How can a helical protein grip a surface where oily and aromatic side chains lie among charged ones? It has to cover the greasy patches without leaving polar groups stranded away from water. That is the problem the bacterial ribonuclease VapC poses for a 78-residue minibinder. All structures and binding outcomes here are computed, not measured.

The target: MVLDTSAIVAIHLKEPGYEQLIEKIDQAGVVAVGAPTLLESAMVLSSRMQTHARVVLLGTLRRMHAEIAPFGEDHFDVALEAFLRFGRGHHPAGLNFGDCMAYAVAVEAGLPLLFTGGEFAKTDVGAA

The starting binder: NELEELEEELEELMEKFFIAMRTFIIMEAIAARTGDEEDGDELIEEIAEKMRAYWKYANKIVELMLKIEEEEEEEEEQ

A model of the two together, with the target as the first chain:
Amino acid sequence: MVLDTSAIVAIHLKEPGYEQLIEKIDQAGVVAVGAPTLLESAMVLSSRMQTHARVVLLGTLRRMHAEIAPFGEDHFDVALEAFLRFGRGHHPAGLNFGDCMAYAVAVEAGLPLLFTGGEFAKTDVGAA
Amino acid sequence: NELEELEEELEELMEKFFIAMRTFIIMEAIAARTGDEEDGDELIEEIAEKMRAYWKYANKIVELMLKIEEEEEEEEEQ
């Protein structure tokens, strides 16, 4: 599975339902995070947590055995296409570009996406 | 020292990433205003092409974050 920022943040902030996210990750054979998604997660957690968000985030990903997927030119092409299809102003899913980058990593890997909320459910991405 | 140099490089790349993030916000605002109108989509695509190299900054920043963690662990072992 590929992790979206919404799932990563929910786990670290212990938002309602985070335990089920952890269970899904524990049962997954492959756990991956795209590089832009990891960086977005670090920025969000830094604004919500104290000074050590980077250390906490990387430690959590190591315990999950999460692979960090580099983001390439093919991913950017898919993300832009997704934004023009499912993006805010174009579609009820209303994805922002960060969402589209997570979408691209999942689609290119042929893996489901782990997320919270309803936005991705309105797209063609597999739900984890 | 080496750890300080890595932290400075990370800070410089974070500034470039911040510029890219602001550009994504502008693309989202255009989309919200124009929907799927052709002129709006063309402007989004033009801005996106200027940001095509953005993935290089994200990948490099992650590499630096991991390298800094390794250096911090080595210093703790000494």

Each design makes one or more swaps in the template, the best binder so far. Swaps always name binder residues.

Is predicted binding increased, decreased or unchanged by I61->R + E69->P? Greatly decreased. In the binder's second helix, I61 rests on target L39, while E69 grazes target V55, L58 and R62. The variant cannot be placed reliably. Charge against a leucine or a helix-breaking proline could be responsible.

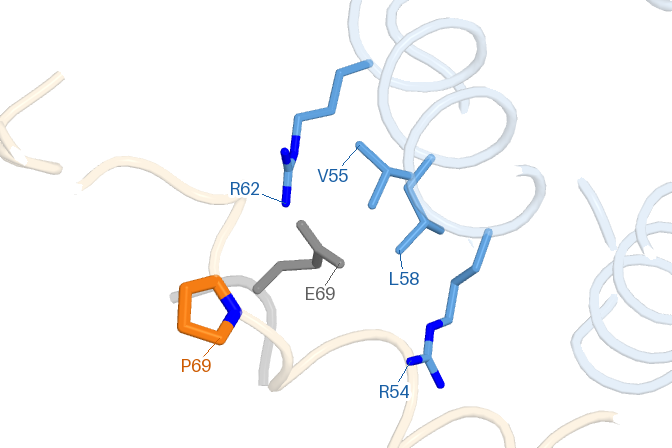
E69->P beside target R54, V55, L58 and R62, with the old side chain gray, the new one orange and target residues blue. Throughout, dashed lines are the polar contacts of just the one model drawn; the text counts only contacts that most of the models share.

Does R52->Q outperform the template in predicted binding? No, it falls far short. Glutamine keeps arginine's contact with target F76 but loses the salt bridge to target D77, suggesting that positive charge matters here.

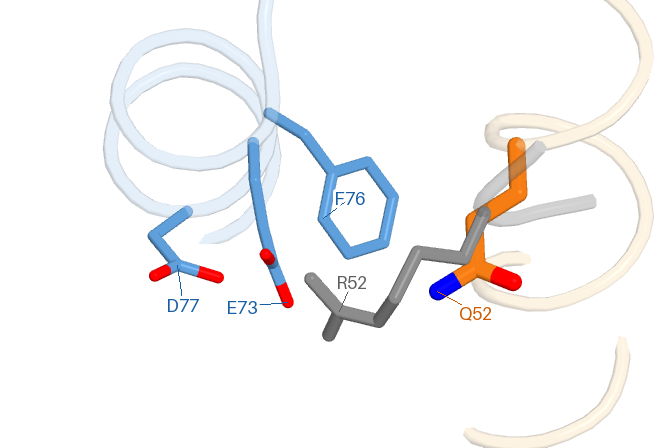
R52->Q beside target E73, F76 and D77.

What does A48->L + E69->P do to predicted affinity? Lowers it sharply. Position 48 keeps target L80 but trades F76 for F97, binder W55 changes partners, and proline makes no lasting contact. Crowding or a distorted helix may explain the loss.

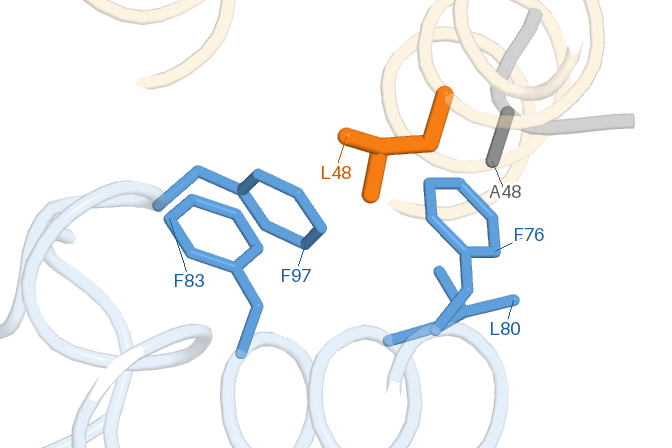
A48->L among target F76, L80, F83 and F97.

Does N59->R enhance modelled binding? No, it greatly reduces it. Binder N59 lies against target P70 and hydrogen-bonds to the backbone of F71. With arginine, no dependable arrangement emerges, perhaps because its long side chain cannot reproduce that close fit.

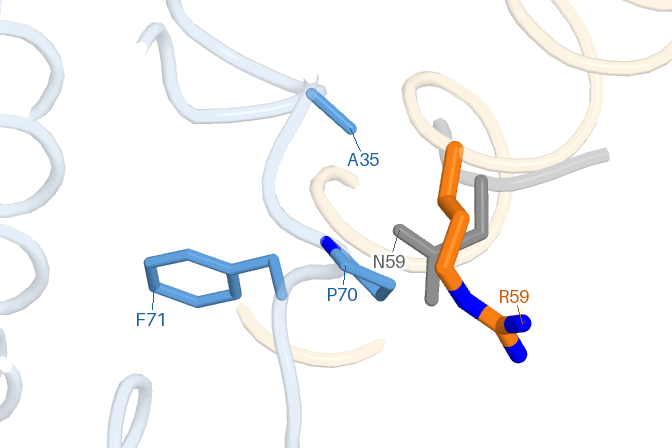
N59->R laid onto the template's pose, near target A35, P70 and F71.

Is the E28->D variant predicted to bind more strongly or more weakly than the template? More weakly. Binder E28, in the first helix, touches target F83 and N96 and hydrogen-bonds to the backbone of F97. Aspartate keeps F83 and gains a salt bridge to target R88, but loses N96 and the backbone bond, probably through its shorter reach.

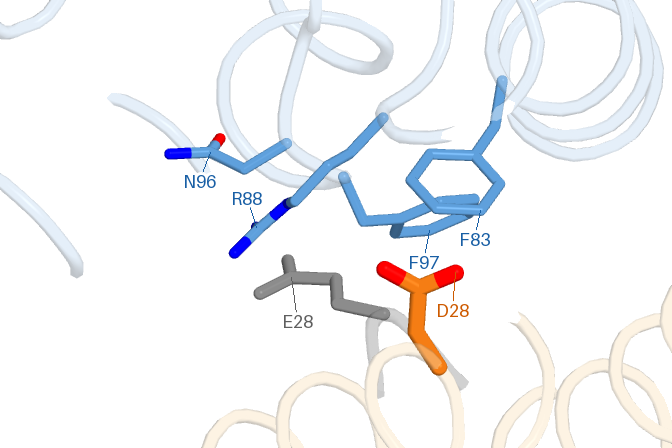
E28->D beside target F83, R88, N96 and F97.

What does E28->Y + E69->R do to the complex's computed strength? Weakens it severely. No trustworthy binding geometry remains to inspect. Tyrosine may forfeit glutamate's bond to the target backbone, and arginine may repel target R62.

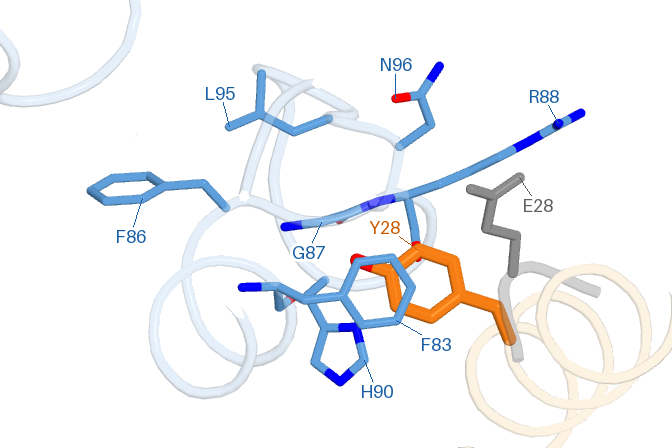
E28->Y laid onto the template's pose, near target F83, R88, H90 and N96.

Does A31->G + E69->H increase predicted binding, decrease it or leave it unchanged? It stays about unchanged. Position 31 gives up target F83 and only brushes R88, while histidine settles against target L58, which glutamate had grazed. These effects may cancel, and the starting binder remains the template.

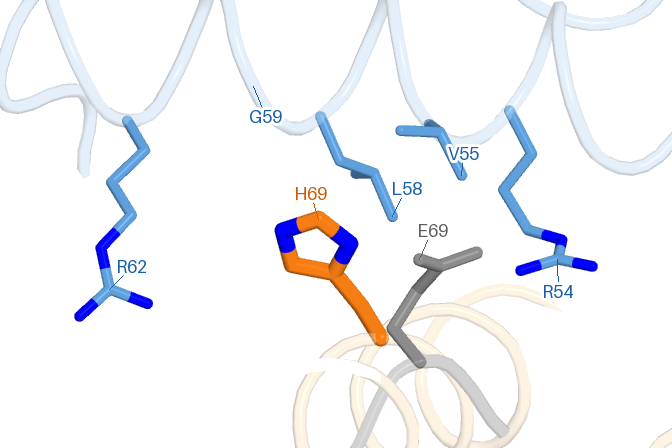
E69->H beside target R54, V55, L58 and R62.

Is A48->S + M51->V expected to outperform the template? No, it does far worse. Binder A48 sits against target F76 and L80, and binder M51 skims F76. The variant has no reliable placement, so blaming a hydroxyl among oily groups, or valine's poor fit in helices, is conjecture.

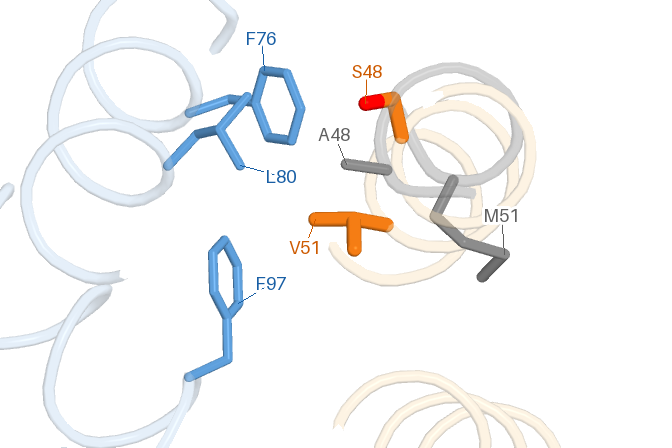
A48->S + M51->V near target F76, L80 and F97.

What does E7->K + I68->F do to computed affinity? Lowers it steeply. Both original residues only brush target R54, and the variant finds no convincing fit. Lysine might repel that arginine, but such light contacts hardly explain so large a loss.

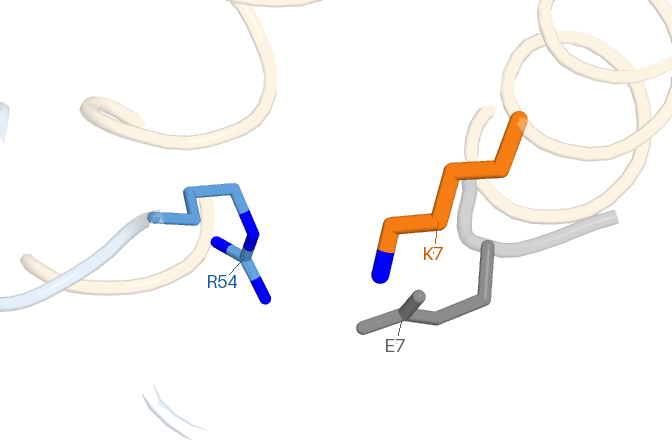
E7->K laid onto the template's pose, beside target R54.

Does E45->Y + M51->W enhance predicted binding? No, it reduces it. Tryptophan reaches target F76, F97 and M101, well beyond methionine's light touch, but tyrosine loses glutamate's contact with target L84. Extra aromatic contact does not guarantee a gain.

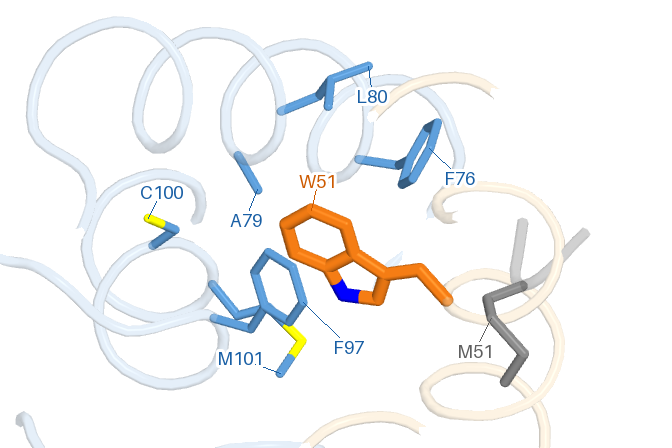
M51->W among target F76, A79, L80, F97 and M101.

Is A31->W + G35->E a stronger or weaker binder in the model? Neither, it is about on par. Tryptophan keeps alanine's contact with target F83, adds L84 and H90, and hydrogen-bonds to H90. In the binder's loop, position 35 loses its backbone bond to that histidine, possibly offsetting the gain. The template stands.

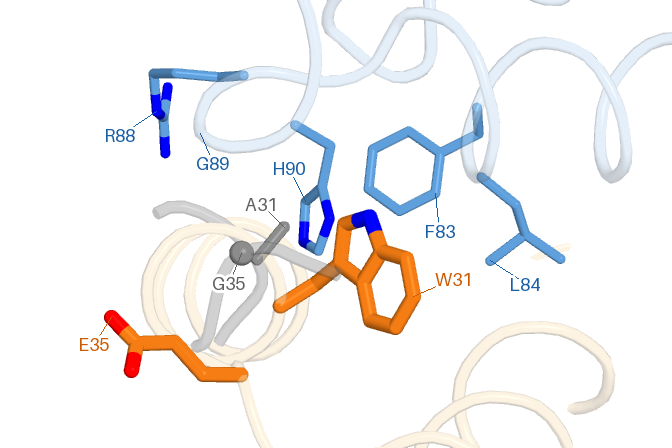
A31->W + G35->E near target F83, L84, R88 and H90.

What does A31->W + E69->Q do to the complex's predicted strength? Strengthens it. Tryptophan again spreads over target F83, L84 and H90, and the backbone of binder T34 now bonds to H90 too. Glutamine replaces glutamate's glancing contacts with a hydrogen bond to target R54 and packing against L58. Neither swap is tested alone, so the credit goes to the pair, and both enter the template.

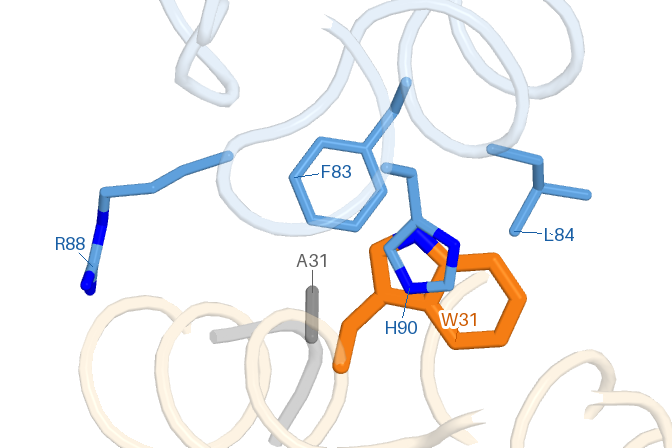
A31->W beside target F83, L84, R88 and H90.

Is computed binding increased, decreased or unchanged by F24->I + Q69->D? Essentially unchanged. Isoleucine meets target F97 as phenylalanine did. Aspartate keeps target L58 and exchanges the bond to R54 for a salt bridge with R62, perhaps an even trade. Neither swap is kept.

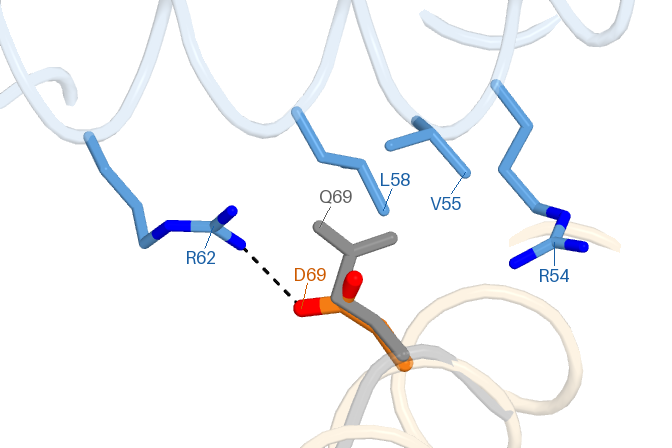
Q69->D beside target R54, V55, L58 and R62.

Does F24->L outperform the template in modelled binding? Yes, it does. Leucine still lies against target F97, while binder M51 loses target F83 and binder W55 loses target M101. Those contacts do not explain the gain, though leucine may simply fit more comfortably. L24 joins the template.

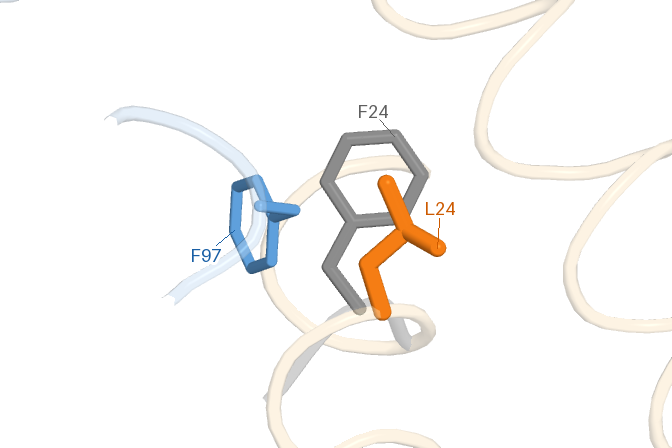
F24->L beside target F97.

What does T34->S + A53->K do to expected affinity? Nothing meaningful. Serine hydrogen-bonds to target H90, as threonine's backbone did, and position 53 has no lasting target contact before or after. The template stays.

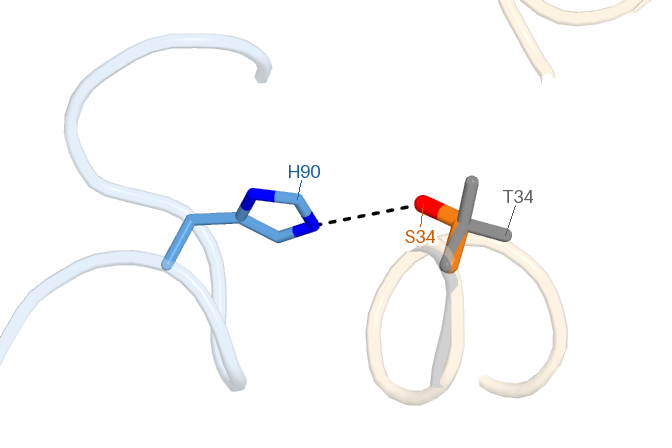
T34->S beside target H90.

Does M65->L enhance predicted binding? No, it reduces it. Both side chains lean on target R54, but far away, binder W31 and T34 lose hydrogen bonding to target H90. Branched leucine may shift how the whole binder sits.

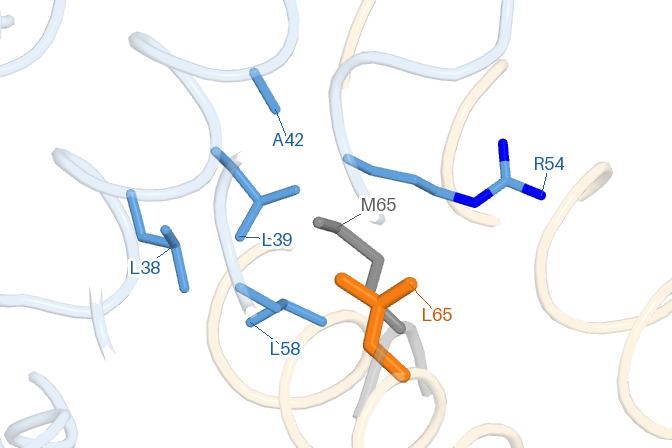
M65->L among target L38, L39, A42, R54 and L58.

Is W31->Y + I44->F predicted to be stronger or weaker than the template? Weaker. Position 44 extends from target L84 onto L80 and F83. Tyrosine still touches target F83 and H90, but loses L84 and tryptophan's hydrogen bonding to H90. That loss is a plausible cause, as is crowding by phenylalanine.

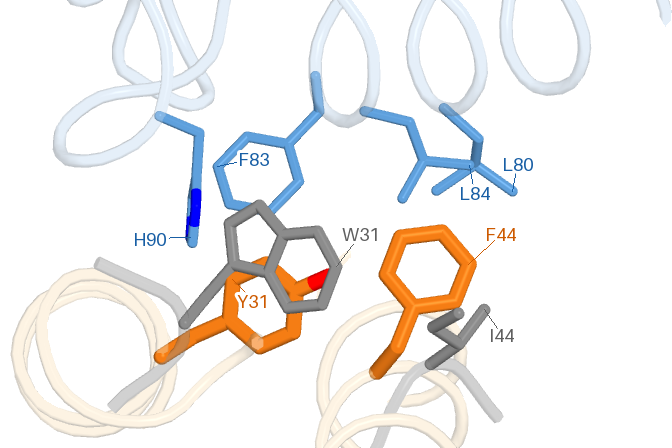
W31->Y + I44->F near target L80, F83, L84 and H90.

What does R52->L + Y54->R do to the complex's modelled strength? Weakens it greatly. Leucine touches target E73 and F76 but cannot keep arginine's salt bridge, which in this template goes to E73. Position 54 loses target M101. The result echoes R52->Q, although either swap could contribute.

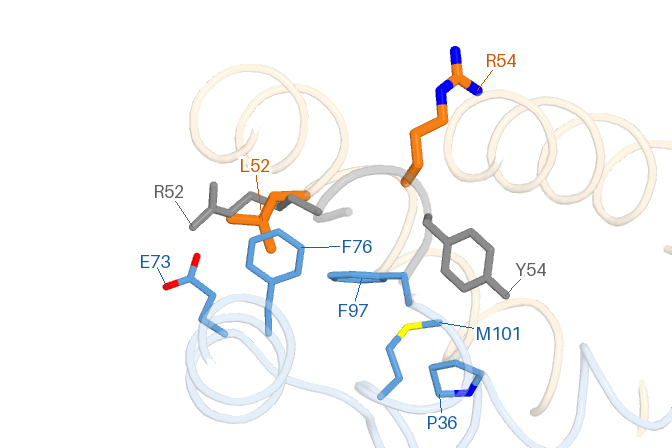
R52->L + Y54->R near target P36, E73, F76, F97 and M101.

The best design overall carries F24->L + A31->W + E69->Q and is predicted to bind far better than the start, with a confidently modelled interface.

Its sequence: NELEELEEELEELMEKFFIAMRTLIIMEAIWARTGDEEDGDELIEEIAEKMRAYWKYANKIVELMLKIQEEEEEEEEQ

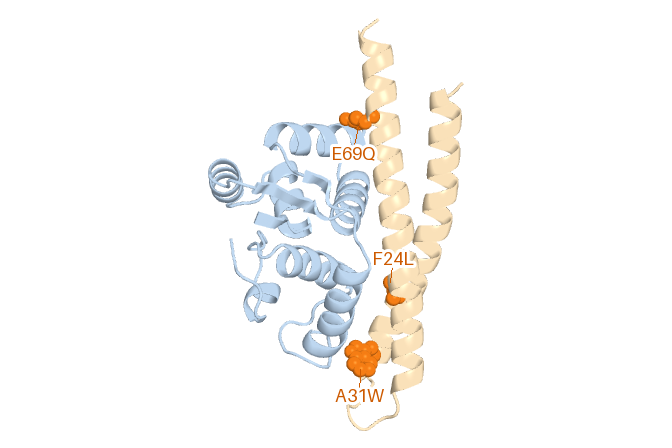
The whole final complex, with the target pale blue, the binder pale orange and side chains changed from the start as orange spheres.

What, then, does VapC want? The predictions favor a broad hydrophobic face secured by well-placed polar groups. On the binder's first helix, M14, F17, F18 and M21 cover the target's L39 and M43 patch. Leucine at binder position 24 suits target F97 better than phenylalanine, and glutamate at 28 reaches the target backbone where aspartate does not. Tryptophan at 31, spanning target F83, L84 and H90, is favored together with glutamine at 69.

On the binder's second helix, M51, Y54, W55, I61, V62 and L66 supply much of the packing. The predictions favor arginine at 52, near the target's acidic E73 and D77, a short amide at 59 for the backbone of target F71, and flexible methionine over leucine at 65.

They disfavor removing the charge at binder position 52, shortening 28 or putting arginine at 59. Paired swaps also caution, less conclusively, against proline within the second helix, charge at 54 or 61, and replacing the small alanine at 48.